Engineer: The target is a bacterial DUF1311 domain-containing protein, with this sequence: MLFVLPGQGVGEEKGEKHPIDVWVDKCFDQAPQEYSLTQDLAILKCLAQAYEMWDKELNKVYKKLMQQLNRTEKKLLKDSQRKWLVYRDAEFKFIDTWQDLPGFDAAFLRYTRKIEIIRSRVSQLELYLRKDTEE

The starting minibinder is: NNAEINKLFESVLEAMFRLIDVVNDDDDDDDAVEAAESAAARVFSKVDEFRSSSSSPKAAEFAAQLKRLARQMLDDFKRSR

The predicted pose of the binder on its target:
Amino acid sequence: MLFVLPGQGVGEEKGEKHPIDVWVDKCFDQAPQEYSLTQDLAILKCLAQAYEMWDKELNKVYKKLMQQLNRTEKKLLKDSQRKWLVYRDAEFKFIDTWQDLPGFDAAFLRYTRKIEIIRSRVSQLELYLRKDTEE
Amino acid sequence: NNAEINKLFESVLEAMFRLIDVVNDDDDDDDAVEAAESAAARVFSKVDEFRSSSSSPKAAEFAAQLKRLARQMLDDFKRSR
Repeated sequence: MLFVLPGQGVGEEKGEKHPIDVWVDKCFDQAPQEYSLTQDLAILKCLAQAYEMWDKELNKVYKKLMQQLNRTEKKLLKDSQRKWLVYRDAEFKFIDTWQDLPGFDAAFLRYTRKIEIIRSRVSQLELYLRKDTEE
Repeated sequence: NNAEINKLFESVLEAMFRLIDVVNDDDDDDDAVEAAESAAARVFSKVDEFRSSSSSPKAAEFAAQLKRLARQMLDDFKRSR
């Protein structure tokens, strides 16, 4: 699939959703259900909050992973993360420039695309976490 | 340029989110009307800055819509007091 829908990230098995995606679904359900400016603002507010939640999740996963790594691995991951932050900033600048119209639809696209960039990095880092194999 | 215009629009959205939070707060704080007036004033200021950044008719439409909504939210909030 060339396009990944929200809730299609790593950690999803047989329809299982990330807790942040569950929160976003509930937030959308609480928005006005009729087409209106108020509905548009409520939806975008949910996404702005989801962005912050994913940013915090990235920091949480990174710290947890760093606690598991040896000295050499820590150095390599730290360098990787620094370079990823440079990539993220460049991509965000492109996203902010690519759409040539202000508006709710364009803002929705910008929020969701930035969220996906962070979500995909969270998914990458989660692959490196040690798993407890005992049930 | 598109990045500047889009950033200004997002700053309008952030001001609107703040106003929404203030008018939906159930606390009967003595300063609630002042907080709502301040939040609405910030919306008006950000909308004006956004409007002046673009000659697009769509920018004018969004600016007018957002100003009207912010005024309505403030007026409704003040009437509920």

Analyst: All structures here are computer models, and all effects on binding are predicted from them, not measured.

Engineer: The binder's Asp21 forms a salt bridge with target Lys45, and its Phe62 rests on target Pro102, Gly103 and Phe104. Would D21S with F62N make predicted binding worse or better?

Analyst: Worse. Both new side chains only graze those partners. Losing the charge pair or the nonpolar cover could explain it, but this mutant cannot separate them.

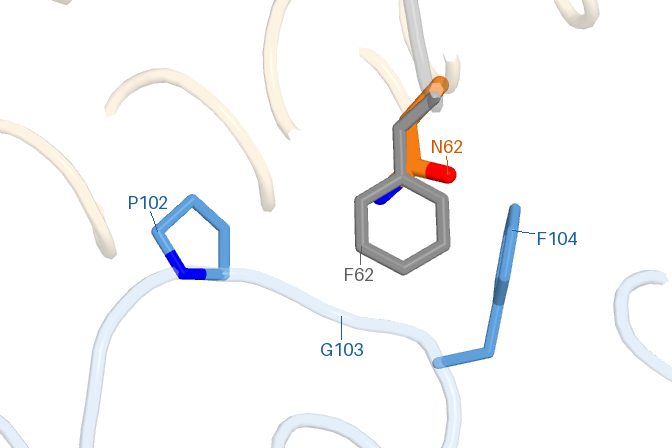
F62N beside target Pro102, Gly103 and Phe104, with the old side chain gray, the new one orange and target residues blue. Here and below, any dashes link polar atoms that lie close in one sampled model; the text follows the consensus of the predictions, so the two can differ.

Engineer: Leu69, in the binder's third helix, touches target Leu37. Does L69H leave predicted affinity intact?

Analyst: It actually increases, making this the best design so far. His69 still touches Leu37, and binder Gln65 joins it, while binder Leu66 leaves target Leu37 and Leu41. This patch may suit a more polar neighbour, though the contacts give no clear reason.

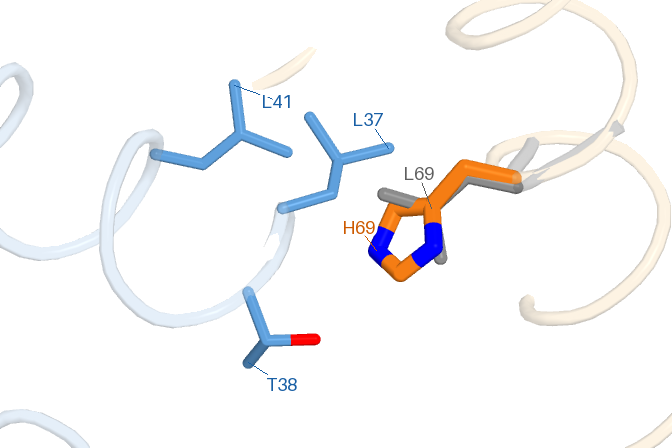
L69H with target Leu37, Thr38 and Leu41.

Engineer: Phe17, in the binder's first helix, lies against target Leu41, Leu44, Lys45 and Ala48. What is your verdict on F17Q?

Analyst: Very unfavourable; predicted binding falls sharply. The mutant cannot be placed reliably on the target. A polar amide is probably a poor substitute for a ring on this largely hydrophobic surface.

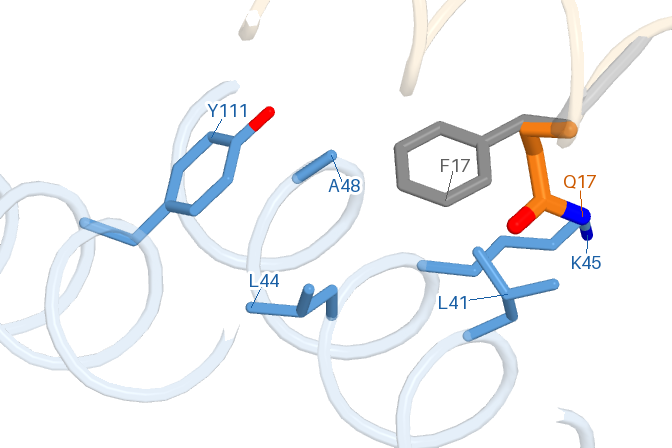
F17Q, laid onto the earlier design's pose, with target Leu41, Leu44, Lys45 and Ala48.

Engineer: The binder's Ile5 contacts target Pro102. Would I5W weaken or strengthen modelled binding?

Analyst: Weaken it greatly. Trp5 reaches target Leu101 as well as Pro102, so lost contact is not the explanation. The large indole may be hard to accommodate beside this loop.

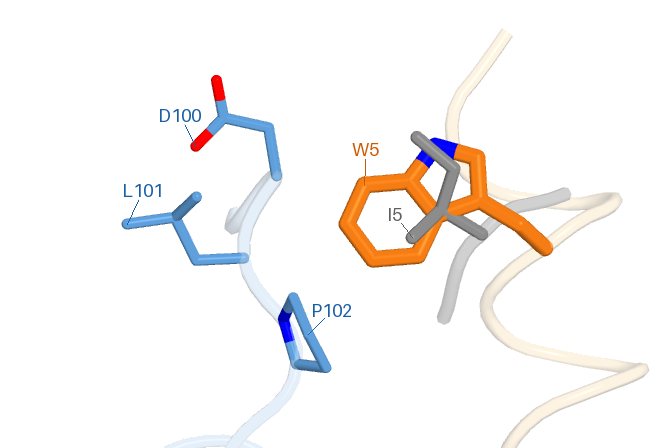
I5W with target Asp100, Leu101 and Pro102.

Engineer: The binder's Glu10 pairs with target Arg110, close to the like-charged Asp96. Does predicted affinity survive E10S together with F17Y, at the ring covering the target's Leu41 patch?

Analyst: No, it drops. Ser10 makes no lasting contact. Tyr17 keeps target Leu44 and Lys45 and hydrogen-bonds to Tyr111, but leaves Leu41 and Ala48. The missing salt bridge, the altered ring packing or both may be responsible.

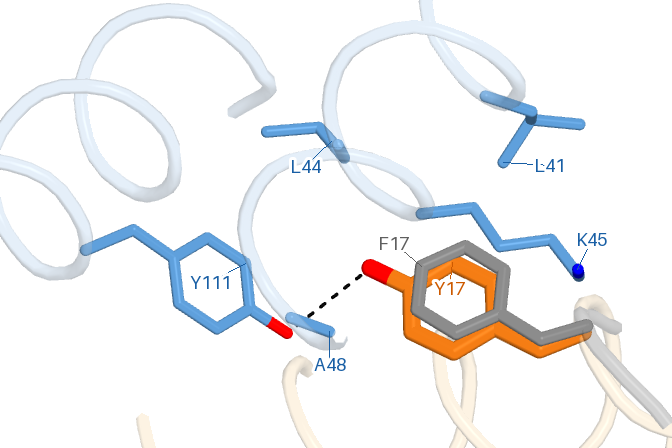
F17Y with target Leu41, Leu44, Lys45, Ala48 and Tyr111.

Engineer: How do you rate E10D with F62L, changing the binder's partner for target Arg110 and its ring over target Pro102, Gly103 and Phe104?

Analyst: Favourable; predicted binding goes up, and both replacements join L69H in the best design so far. Asp10 keeps the salt bridge, still near Asp96, and now packs against and hydrogen-bonds to target Tyr111. Leu62 covers the same residues as the ring did. The Tyr111 contact is a plausible benefit, but neither replacement can be credited alone.

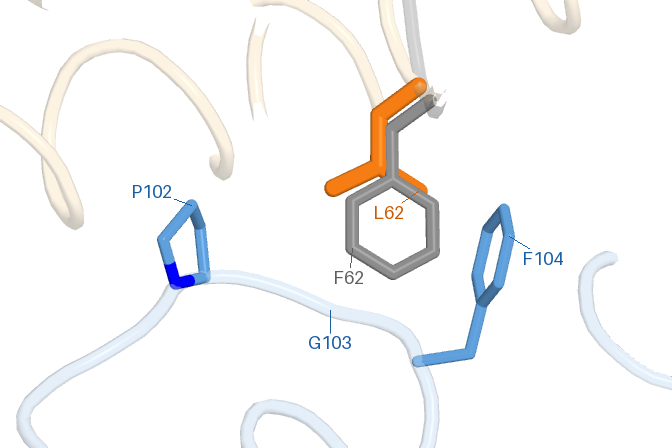
F62L with target Pro102, Gly103 and Phe104.

Engineer: The binder's Leu13 sits against target Leu44 and Phe104. Is L13I expected to bind worse or better?

Analyst: Far worse. Ile13 touches the same pair, but binder Asp10 loses target Tyr111 and binder Phe17 loses target Leu41. Branching next to the backbone may shift how the helix seats, so hydrophobicity alone seems insufficient.

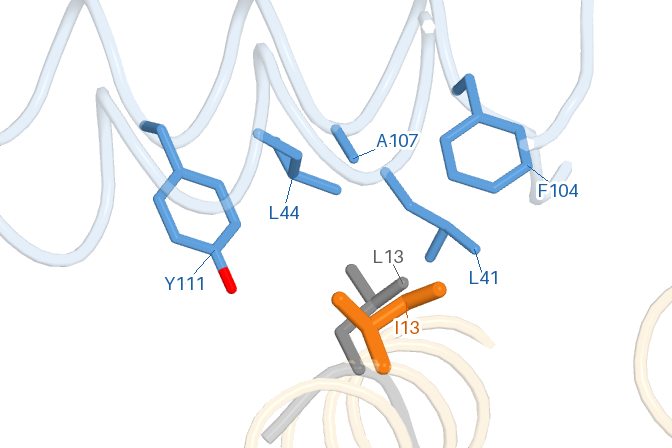
L13I with target Leu41, Leu44, Phe104, Ala107 and Tyr111.

Engineer: The binder's Phe9 spans target Pro102, Gly103 and Phe104. Does F9V preserve computed affinity?

Analyst: No, it falls. Val9 reaches only Pro102, while binder Leu13 loses target Phe104 and binder Phe17 loses target Leu41. The ring probably both covers this stretch and steadies the packing further along the helix.

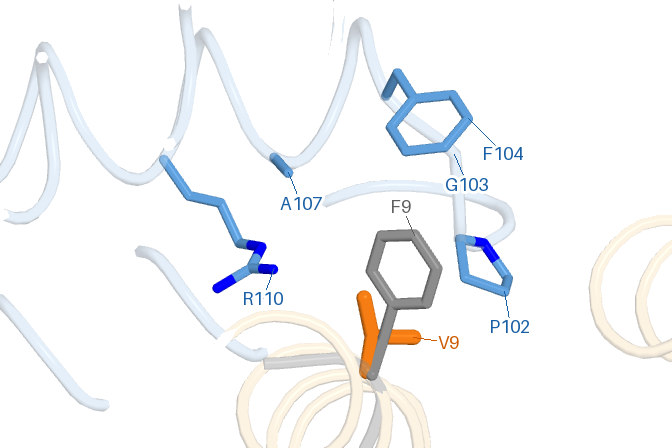
F9V with target Pro102, Gly103, Phe104, Ala107 and Arg110.

Engineer: What about F17M, replacing the binder's ring on target Leu41, Leu44, Lys45 and Ala48?

Analyst: Strongly unfavourable; modelled binding goes well down. Met17 retains all but Leu41, and binder Leu66 loses target Phe104. A flexible chain, though nonpolar, apparently fills this site less well than a flat ring.

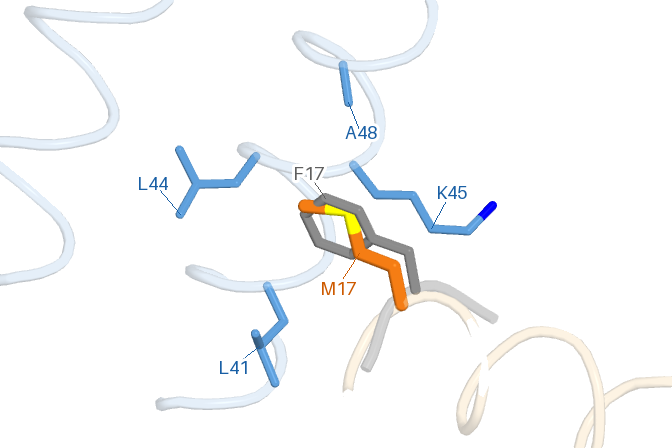
F17M with target Leu41, Leu44, Lys45 and Ala48.

Engineer: The binder's Ile5 touches target Pro102, while its Asn6 hydrogen-bonds to the backbone of target Asp96 and leans on Arg110. Would I5V with N6D hurt or help predicted binding?

Analyst: Hurt it badly. Val5 keeps Pro102 and Asp6 gains a salt bridge to Arg110, but the backbone bond disappears. Binder Asn2 and Ala3 also lose packing on target Thr97 and Asp96, and binder Asp10 loses its bond to target Tyr111. Aspartate cannot donate a hydrogen bond as asparagine does, which may matter, though valine could contribute too.

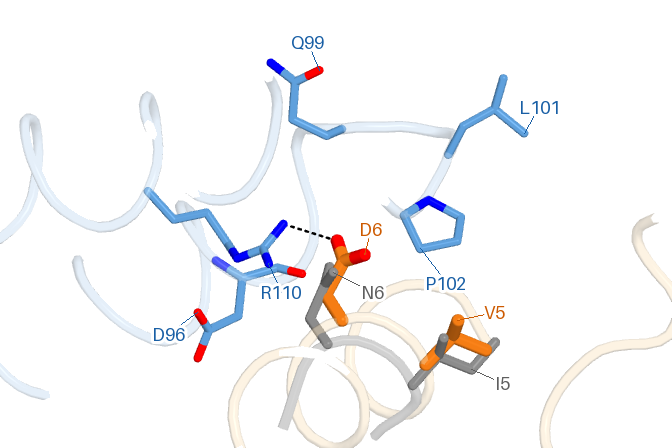
N6D and I5V with target Asp96, Gln99, Leu101, Pro102 and Arg110.

Engineer: The binder's Ser56, in a loop, just brushes target Leu101. Does expected affinity hold with S56Y plus F17D, at the ring on the target's Leu41 patch?

Analyst: No, it drops steeply, and no dependable bound arrangement emerges. A charge on that hydrophobic patch is the likely problem, given the other results at position 17, but the effect of Tyr56 is unknown.

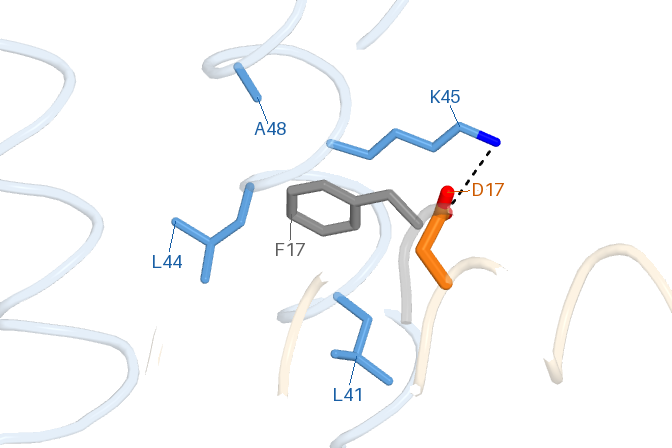
F17D with target Leu41, Leu44, Lys45 and Ala48.

Engineer: Phe50, in the binder's second helix, touches target Pro102. What is the verdict on F50L combined with F17M, again at the Leu41 patch?

Analyst: Very unfavourable; predicted binding is much weaker. Met17 again misses Leu41, and Leu50 has no stable target contact. Binder Phe9 loses target Phe104, and binder Asp10 loses target Tyr111. F17M alone is already very costly, so this says little about position 50.

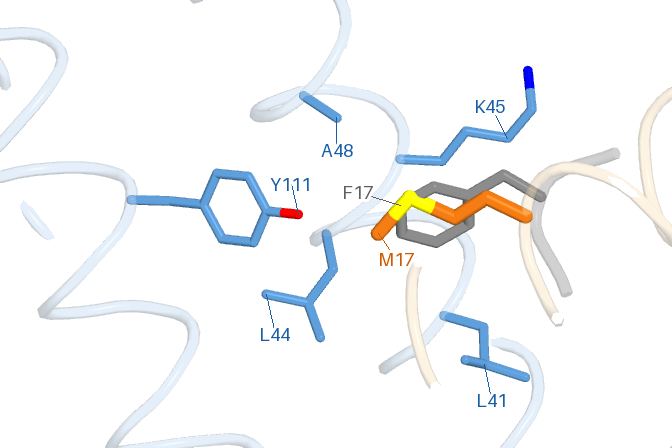
F17M with target Leu41, Leu44, Lys45, Ala48 and Tyr111.

Engineer: The binder's His69 rests on target Leu37. Would H69G make modelled binding worse or better?

Analyst: Neither, so histidine stays. Gly69 hardly reaches Leu37, and binder Ala3 picks up target Thr97. This suggests the earlier gain owes more to removing leucine than to any particular histidine contact.

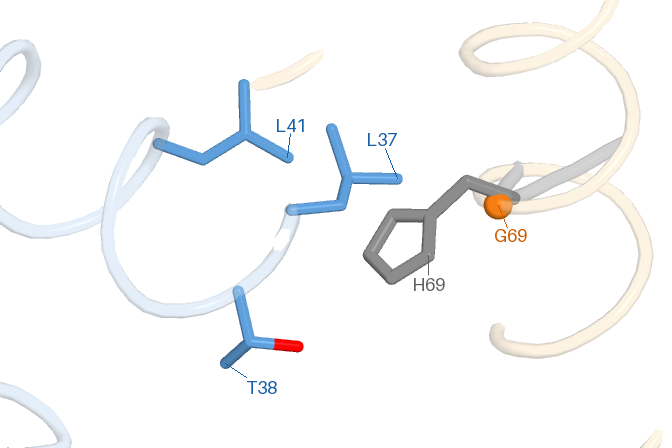
H69G with target Leu37, Thr38 and Leu41.

Engineer: The binder's Leu62 covers target Pro102, Gly103 and Phe104. Does L62V leave predicted affinity intact?

Analyst: Yes, it is about the same, and leucine is retained. Val62 only skims Pro102, binder Leu13 loses target Phe104, and binder His69 gains target Thr38. Full coverage from position 62 seems dispensable, unlike that from Phe9.

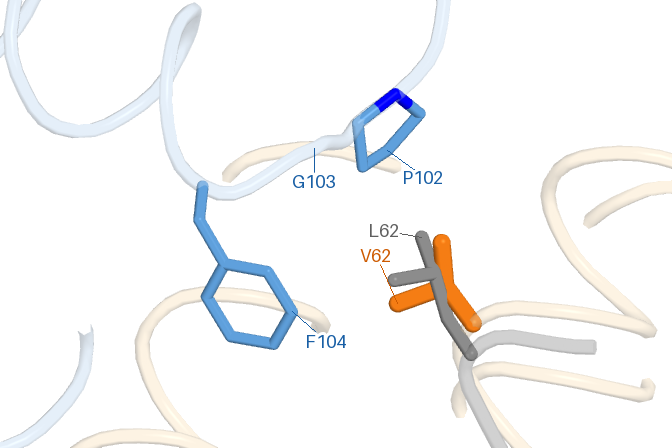
L62V with target Pro102, Gly103 and Phe104.

Engineer: The binder's Leu13 contacts target Leu44 and Phe104, and its Met16 contacts target Leu41. How do you judge L13Q with M16L?

Analyst: Unfavourable; computed binding falls a long way. Leu16 keeps Leu41, but Gln13 makes only glancing contact with target Leu44, Phe104 and Ala107. Binder Asp10 also loses its bond to target Tyr111. Disturbed packing at position 13 is the likelier cause, although M16L is not tested alone.

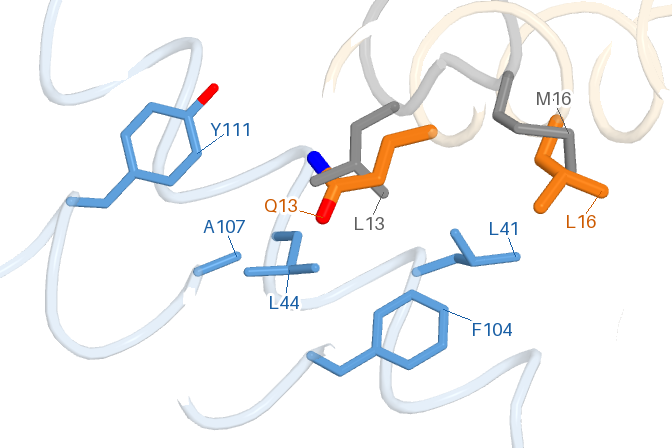
L13Q and M16L with target Leu41, Leu44, Phe104, Ala107 and Tyr111.

Engineer: Asp30, in a binder loop, has no consistent contact with the target. Would D30E be predicted to bind worse or better?

Analyst: Neither, and it is not carried forward. Glu30 stays clear of the target too, so keeping the same charge here plausibly changes little.

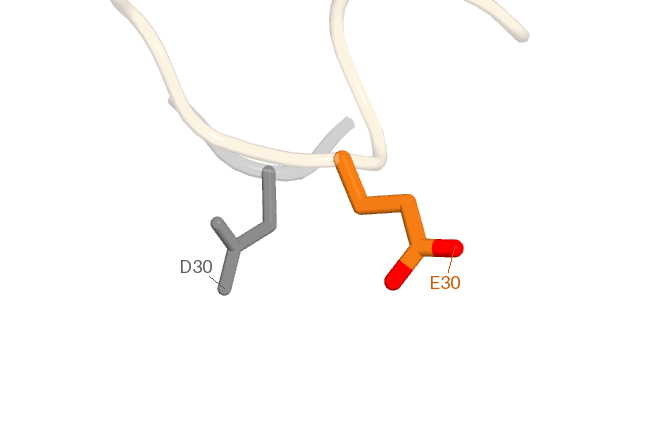
D30E, with no target residue close enough to be drawn.

Engineer: Which design is best overall?

Analyst: The one carrying E10D, F62L and L69H. It is predicted to bind far better than the start, with a confidently modelled interface. Its sequence is: NNAEINKLFDSVLEAMFRLIDVVNDDDDDDDAVEAAESAAARVFSKVDEFRSSSSSPKAAELAAQLKRHARQMLDDFKRSR

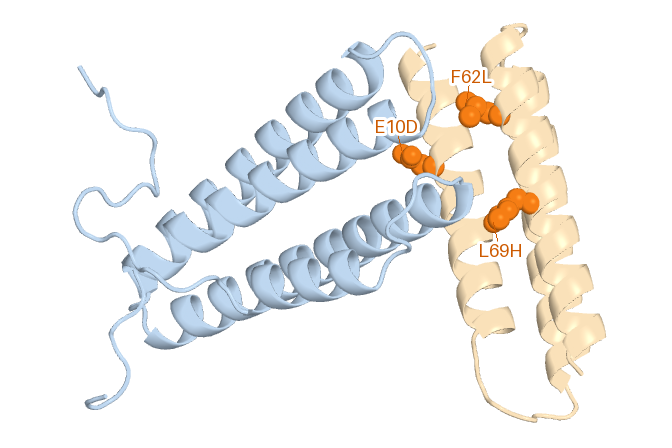
The final complex, with the target pale blue, the binder pale orange and side chains that differ from the start as orange spheres.

Engineer: What does this target want from a binder?

Analyst: The predictions favour closely fitted hydrophobic side chains along the binder's first helix: Phe9 over target Pro102 to Phe104, Leu13 against Leu44 and Phe104, and Phe17 across Leu41, Leu44, Lys45 and Ala48. Even nonpolar substitutes fare worse at all three.

Around that core, they favour Asp10 meeting target Arg110 and Tyr111, Asn6 bonding to the target's Asp96 backbone, and Asp21 pairing with target Lys45, though each is changed only alongside another replacement. The third helix is more forgiving, accepting leucine or valine at 62 and histidine or glycine at 69.

They argue against tryptophan at binder position 5, a small side chain at 9, isoleucine at 13, and polar or flexible residues at 17. An extra contact or salt bridge is no guarantee of better predicted binding, especially when neighbouring contacts come loose.